Side-chain changes in a minibinder for an HxlR family regulator

The target is an HxlR family transcriptional regulator from Actinomycetes.

Target sequence: MLQNITGRWGVLVLAALADGTCRFSELRRHIDGVSERMLSQTLQNLERDGLVRRNVLTTIPPHVEYSLTGLGSRITEPLLALITLVEESVPEIVAAQTRHDRAG

Starting binder sequence: QHDPKSDQQRIYGLFEAGAEIVIERARELEAEGAVNKAGAEELIQMLLDRYAADVKIFDAIFAELN

Co-folded model of the target and the binder:
Amino acid sequence: MLQNITGRWGVLVLAALADGTCRFSELRRHIDGVSERMLSQTLQNLERDGLVRRNVLTTIPPHVEYSLTGLGSRITEPLLALITLVEESVPEIVAAQTRHDRAG
Amino acid sequence: QHDPKSDQQRIYGLFEAGAEIVIERARELEAEGAVNKAGAEELIQMLLDRYAADVKIFDAIFAELN
Repeated sequence: MLQNITGRWGVLVLAALADGTCRFSELRRHIDGVSERMLSQTLQNLERDGLVRRNVLTTIPPHVEYSLTGLGSRITEPLLALITLVEESVPEIVAAQTRHDRAG
Repeated sequence: QHDPKSDQQRIYGLFEAGAEIVIERARELEAEGAVNKAGAEELIQMLLDRYAADVKIFDAIFAELN
């Protein structure tokens, strides 16, 4: 269970990067509840695993971006579909519940 | 440096974590009253069906890495 908490931040980072490259601050704003420490650790882990690329574009001023690698993109596609399935399905579930309740 | 078995375990862990995120979300929606119990169960069943399909995709990706 504790290992899945670390994996949770990894899933959310991959999902956020599915839309394109991001700076650290953009990822932190997108991922509700993640601390700077956890986000930094998560990005390091994903980079080590070959799923995320850290791009240093300039050093003065510092400009660092994160993006998915090819493998990262291949893994993220089914993960994103899984994550969004529930939220995308809620309106249809609620509509079905409403019709059923009115029928009874 | 990179152990293929260790990489496979971490990737399976990501799919498991994704499934747990969705289950937790379905239970939160039930607790908030956004769906009833049957609605939450239907959401979880949709997750289980999608997860089974995703495992096949993951297996194919891992086979290419080896």

All structures here are computed, and the effects on binding are predictions that no experiment has tested.

Would changing N to Y at position 36 hurt how this binder sticks to the target? Yes, it is predicted to hurt. N36 sits in a binder loop, where it rests against the target's Q97 and makes a backbone hydrogen bond to it. With tyrosine, the candidate has no reliable bound pose. Tyrosine could in principle make the same backbone bond, so the trouble may lie in fitting its large ring or keeping the loop's shape. The starting sequence remains the working design.

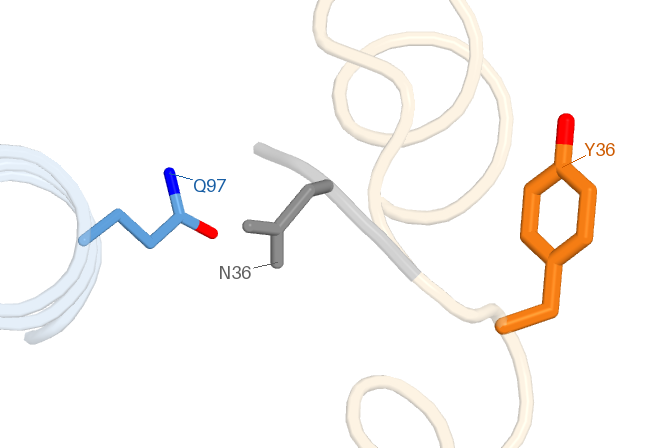
N to Y at position 36, overlaid on the earlier pose near target Q97, with the old side chain gray, the new one orange and target residues blue. These views use one predicted model apiece and draw its polar contacts as dashes; the discussion ignores those that don't recur across predictions.

Which direction does binding move with R to N at position 10, L to F at 14, R to Y at 25 and L to R at 43? Sharply downward, by prediction. In the binder's first helix, R10 and R25 form salt bridges with target D49 and E87 respectively, while L14 meets target G10 and V11. In its second helix, L43 lies against target V86, S89 and I93. Putting a charge on that largely nonpolar patch is a plausible cost, but the candidate cannot be placed with confidence and no change is isolated.

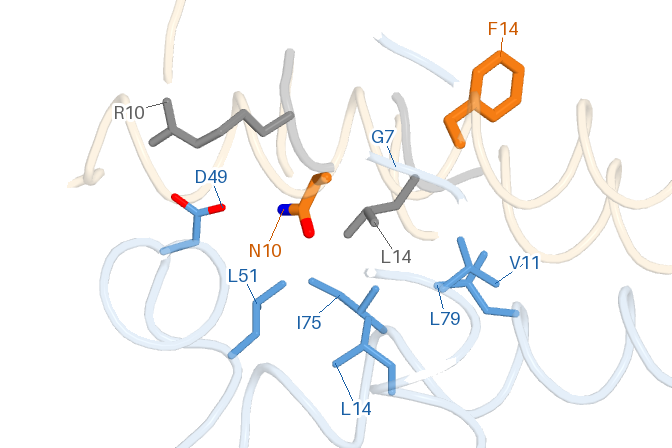
L to F at position 14 and R to N at 10, overlaid on the earlier pose near target V11, L14 and D49.

How would you characterise the impact of V to M at position 22 on the bound state? The modelled bound state is greatly stabilised. Valine, in the binder's first helix, touches L82, I83 and V86 on a target helix, and methionine keeps only I83 and V86, so the contacts alone do not explain the gain. A flexible, unbranched side chain may settle more comfortably on this hydrophobic surface, and methionine generally suits a helix better than valine does. M22 joins the working design.

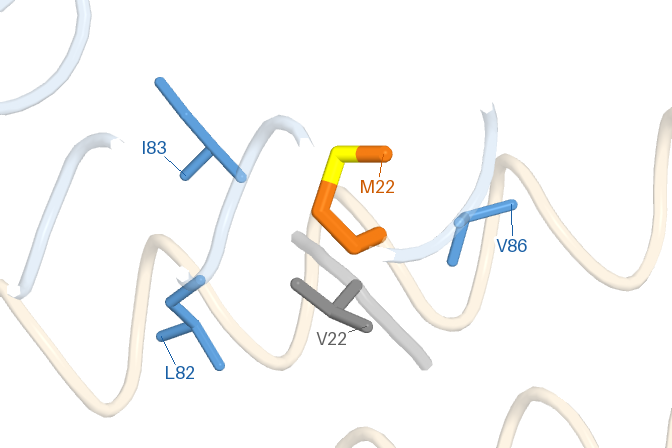
V to M at position 22, beside target L82, I83 and V86.

Would changing M to H at position 22, L to A at 43, D to E at 54 and I to M at 61 hurt binding? Yes, it is predicted to hurt badly, leaving no dependable pose. Binder M22 and L43 cover the target's hydrophobic stretch around V86, while D54 grazes target P78 and L82, and I61 leans on target R74. Histidine is more polar than methionine and alanine much shorter than leucine, so lost hydrophobic packing is a reasonable suspect.

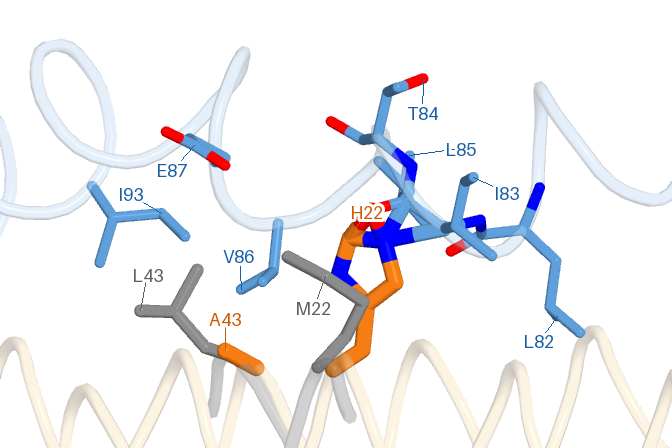
M to H at position 22 and L to A at 43, with target I83, V86 and I93.

Which way does binding move with L to E at position 43 alone? Far downward, according to the prediction. Leucine fits against target V86, S89 and I93, whereas the glutamate candidate finds no convincing placement. Burying a carboxylate means stripping away its water, and this patch offers no positive charge in return. Because the change stands alone, it shows directly that the prediction is sensitive to this position.

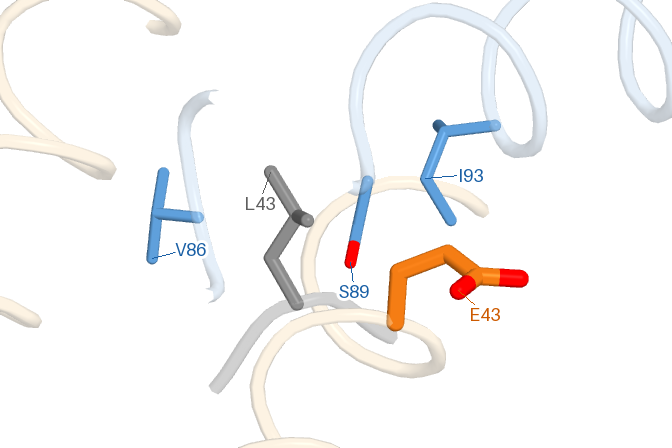
L to E at position 43, overlaid on the earlier pose near target V86, S89 and I93.

What happens to the bound state with V to W at position 35, L to W at 43, I to E at 61 and L to M at 65? It is predicted to be strongly destabilised. Binder V35, in a loop, and L43 both touch target I93, while I61 and L65, near the binder's end, meet target R74 and L71 respectively. Two tryptophans may crowd the space around target I93, though without a trustworthy pose that remains a guess.

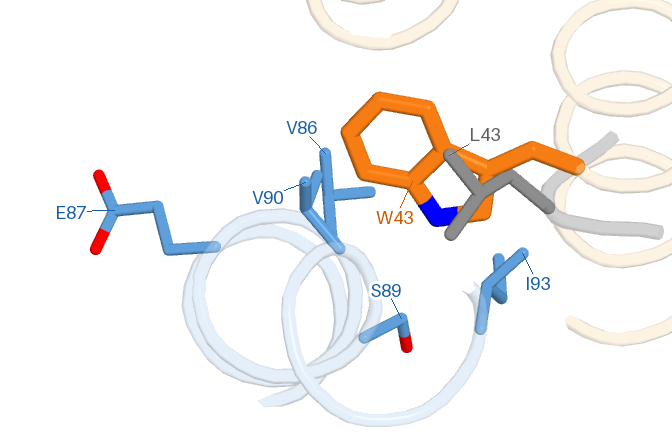
L to W at position 43, among target V86, S89, V90 and I93.

Would G to M at position 18, I to F at 21, L to I at 43 and Y to F at 51 weaken the binder's hold? Yes, a large loss is predicted. Binder G18 skims target V11, L82 and I83, I21 contacts target R8 and V11, and Y51 only brushes target L82. All the new residues are hydrophobic, yet the candidate's placement is uncertain. Extra bulk at 18 and 21, or different branching at 43 against target V86 and I93, may spoil the fit.

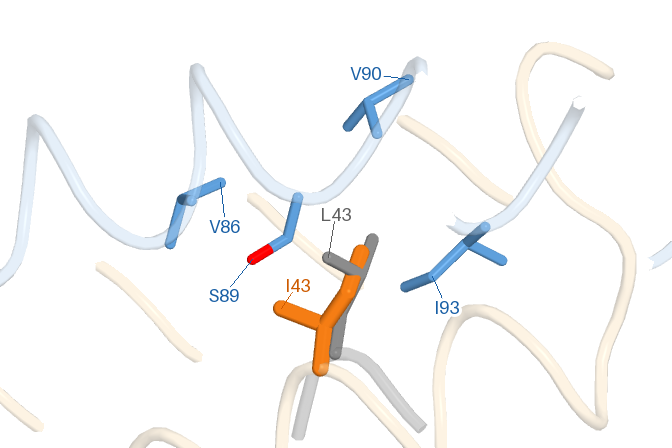
L to I at position 43, with target V86, S89, V90 and I93.

Which direction does binding move with D to V at position 3, D to S at 7, R to A at 10 and I to F at 57? Upward, by a wide predicted margin. In the binder's opening loop, V3 reaches target L71, where aspartate has no steady partner. Binder D7 holds a negative charge near target D49, and S7 sits against that residue without the repulsion. Replacing binder R10 gives up a salt bridge to target D49 but also removes a positive charge near target R48.

In the second helix, F57 just reaches target P78, while binder L65 loses target L71. Relief of like charges and the new hydrophobic contact probably contribute, though their shares cannot be separated. All four changes enter the working design.

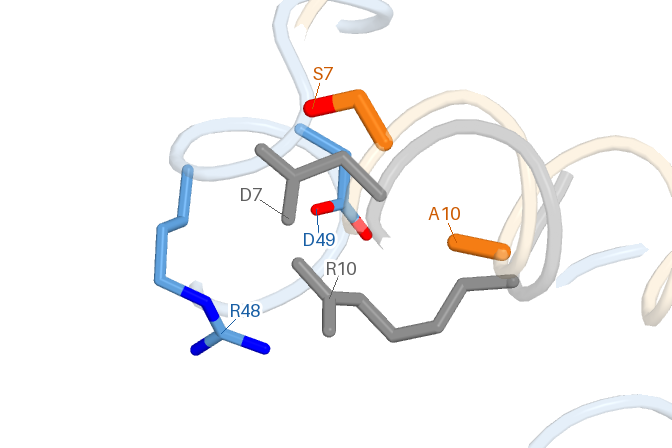
R to A at position 10 and D to S at 7, beside target R48 and D49.

How would you characterise the impact of E to F at position 20 and L to P at 29? The computed bound state is heavily destabilised, with no well-defined pose. Both original residues belong to the binder's first helix and make only faint contact, E20 with target N4 and L29 with target V86 and V90, so lost contacts explain little. Proline lacks the backbone amide hydrogen that a helix relies on, and it may distort the binder itself.

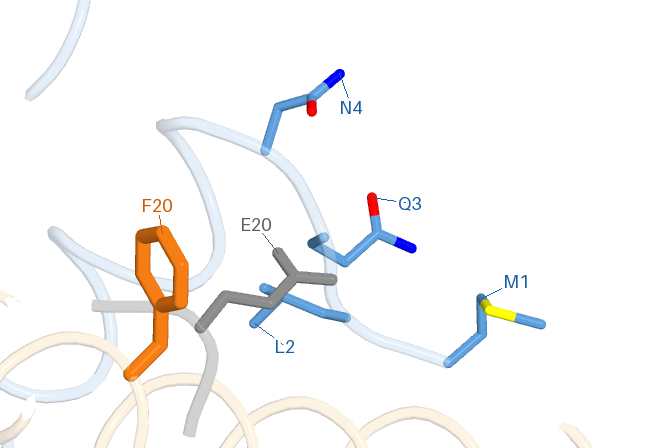
E to F at position 20, near target M1, L2, Q3 and N4.

Would I to V at position 11, F to D at 15, A to F at 26 and I to E at 61 hurt how the binder sticks? Yes, it is expected to hurt severely. Binder I11 nestles against target L51 and I75, and F15 against target I75, P78 and L79. Binder A26 and I61 only graze target V86 and R74 respectively. No reliable pose emerges, and the likeliest reason is the exchange of an aromatic ring for a small charged group on a hydrophobic surface.

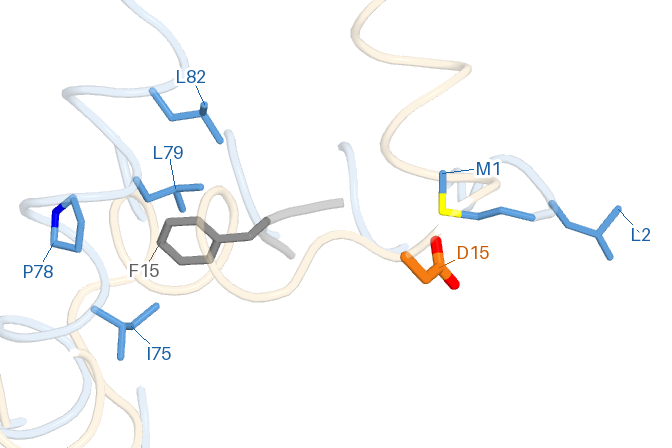
F to D at position 15, overlaid on the earlier pose near target I75, P78 and L79.

Where does binding go with S to K at position 7, L to V at 14, F to W at 57 and E to W at 64? Steeply downward in the prediction. Binder L14 spans target G7, G10, V11 and L14, whereas the shorter valine touches target V11 and L79. Binder K7 stays against target D49 and W57 meets target R74, but the salt bridge from binder E64 to R74 disappears, and binder V3 leaves target L71. The new contacts apparently fail to repay those losses.

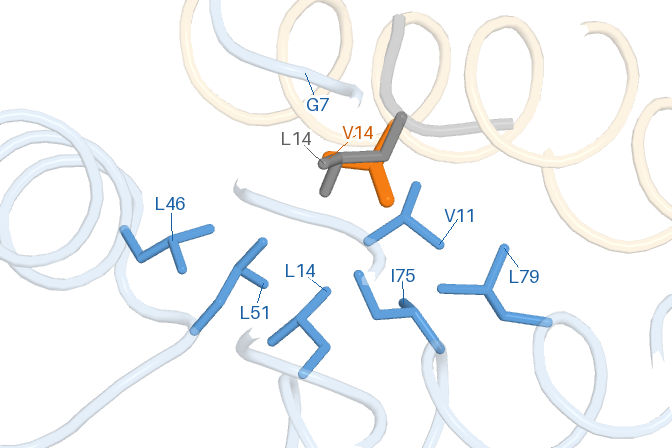
L to V at binder position 14, with target G7, V11, L14 and L79.

How does the bound state respond to S to F at position 7, I to V at 21, L to F at 29 and E to A at 64? It is predicted to be much less stable. Locally there are gains: F7 adds target L51 and L71 to its D49 contact, F29 settles on target V86, E87 and V90, and binder N36 gains a hydrogen bond to target Q97. Binder V21 still meets target R8.

However, A64 cannot form the salt bridge to target R74, and binder V3, I11 and F15 lose target L71, L51 and I75 respectively. The added rings may win their contacts by displacing neighbours that already fit.

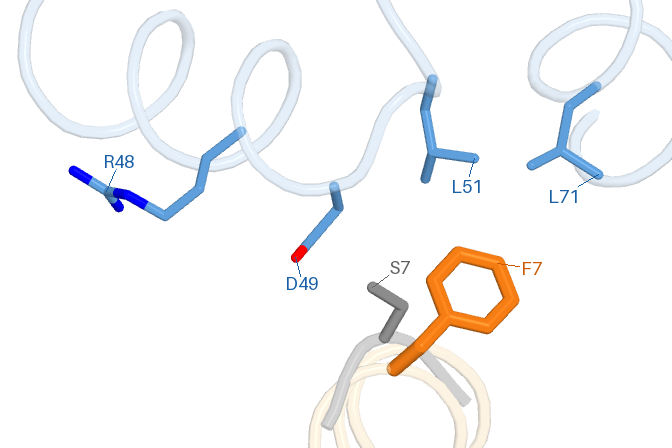
S to F at position 7, among target R48, D49, L51 and L71.

Would A to Y at position 19 hurt the binder's grip? Yes, it is predicted to hurt. Alanine, in the first helix, scarcely reaches target L82. Tyrosine packs against it, and binder M22 now does too, but binder F15 loses target I75 and P78, and V3 loses target L71. This single change suggests that added bulk in the middle of the helix can shift it away from useful contacts elsewhere.

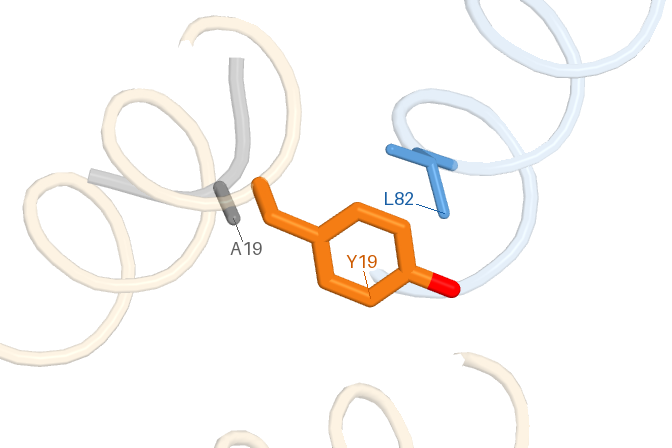
A to Y at position 19, next to target L82.

Which direction does binding take with I to L at position 11, A to V at 17, A to S at 34 and L to Y at 47? Downward, and the predicted drop is large. Binder I11 lies on target L51 and I75, and A17 on target G7. The binder's loop residue A34 lightly touches target V94, as L47 does target L82 and L85. Valine may be awkward in the close approach to target G7, but the candidate's pose is too uncertain to identify a cause.

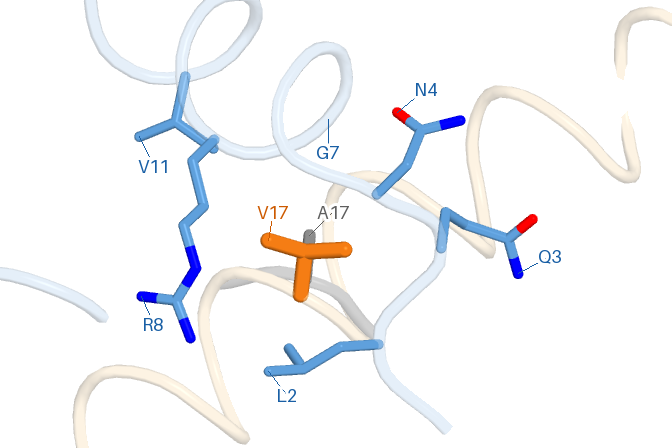
A to V at position 17, with target N4, G7, R8 and V11.

How would you describe the impact of A to L at position 17 and N to A at 36 on the bound state? The modelled bound state is destabilised. Binder L17 keeps target G7 and adds N4, while A36 keeps the backbone hydrogen bond to target Q97 but no longer packs against it. Elsewhere, binder L14 loses target G10 and V11, and L43 loses target S89. Leucine may act as a wedge where alanine lets the helices sit close, although the change at 36 could share the blame.

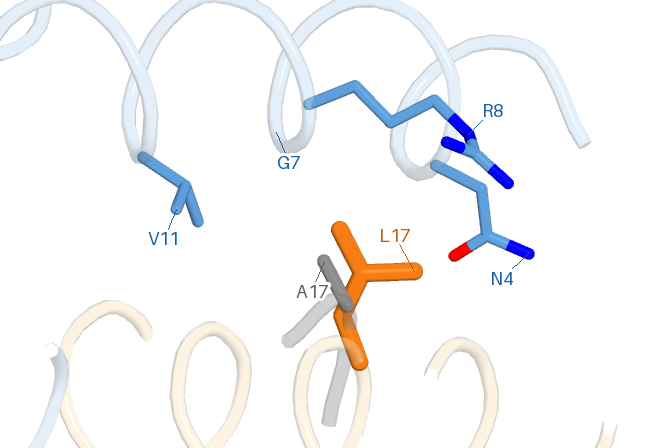
A to L at position 17, beside target N4, G7, R8 and V11.

Would F to N at position 15, E to D at 16, V to A at 35 and E to Q at 64 hurt binding? Yes, the predicted harm is large, and no credible pose remains. Asparagine seems a poor substitute for the ring that covers target I75, P78 and L79, alanine has less reach than valine toward target I93, and glutamine lacks the charge that pairs with target R74. Binder E16 hardly touches target M1. Both polar replacements of F15 thus accompany large losses, though neither is tested alone.

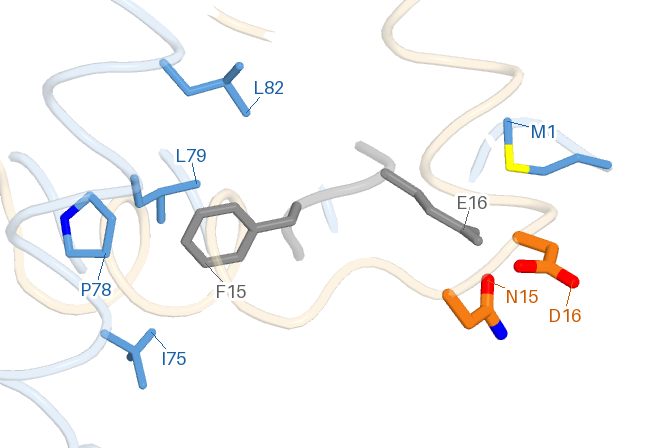
F to N at position 15 and E to D at 16, overlaid on the earlier pose near target M1, I75, P78 and L79.

Which way does binding move with I to M at position 21 and I to L at 61? Upward, by prediction. In the working design I21 packs only against target R8, whereas methionine extends to V11 and L12 as well. Binder A17 also gains target R8, although M22 loses target V86. Position 61 just brushes target R74 with either residue, so methionine's longer hydrophobic reach is the more likely explanation, without being isolated. Both changes are carried into the working design.

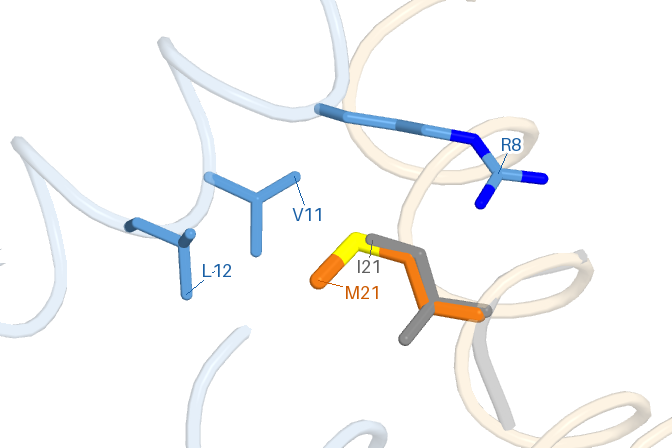
I to M at position 21, with target R8, V11 and L12.

What is the impact of E to F at position 24 on the bound state? It is predicted to be essentially unaltered. E24, in the binder's first helix, forms a salt bridge with target R8, while phenylalanine finds no steady partner. Binder L14 also loses target G7, and A17 loses target R8. The contacts do not explain why this costs so little, though salt bridges exposed to water often contribute only modestly. The working design keeps E24.

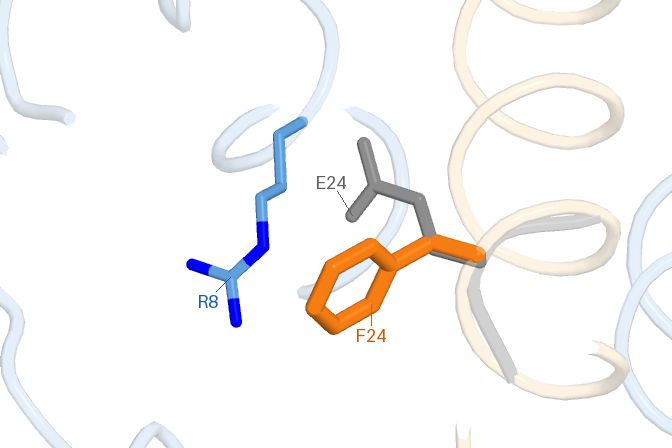
E to F at position 24, near target R8.

The best design overall carries V3, S7, A10, M21, M22, F57 and L61. It has a confidently modelled interface and is predicted to bind far better than the starting design.

Final binder sequence: QHVPKSSQQAIYGLFEAGAEMMIERARELEAEGAVNKAGAEELIQMLLDRYAADVKFFDALFAELN

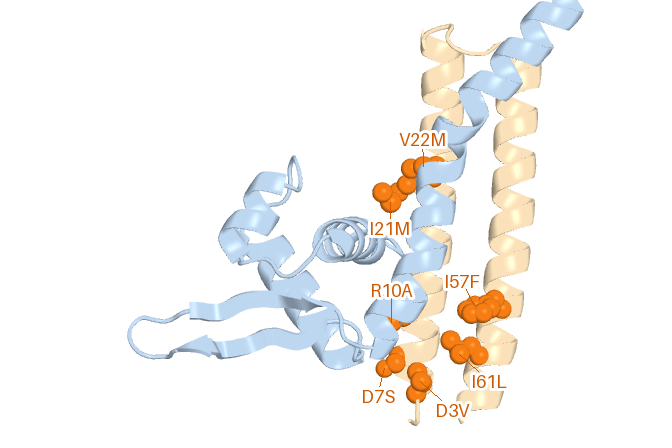
The whole final complex, with the target pale blue, the binder pale orange and side chains that differ from the start as orange spheres.

The predictions favor a binder that lays well-fitted hydrophobic side chains along the target's helices. In the binder's first helix, that means I11 against target L51 and I75, leucine at 14 against the surface around target G10 and V11, and an aromatic F15 over target I75, P78 and L79. Flexible methionines suit position 21, near target V11 and L12, and position 22, near target I83, with the clearest evidence at 22. In the second helix, leucine is favored at 43 against target V86, S89 and I93. Every candidate that replaces it fares far worse, although only glutamate is tested alone. The binder's loop adds V35 against target I93 and asparagine at 36 against target Q97.

Near target R48 and D49, the predictions favor small neutral residues at binder positions 7 and 10, together with a valine at 3 that reaches target L71. The salt bridge from binder position 24 appears dispensable. The predictions argue against charged or polar residues at 15 and 43, proline within a helix, and larger side chains at the closely fitting positions 17 to 19, where a new contact can come at the price of established ones.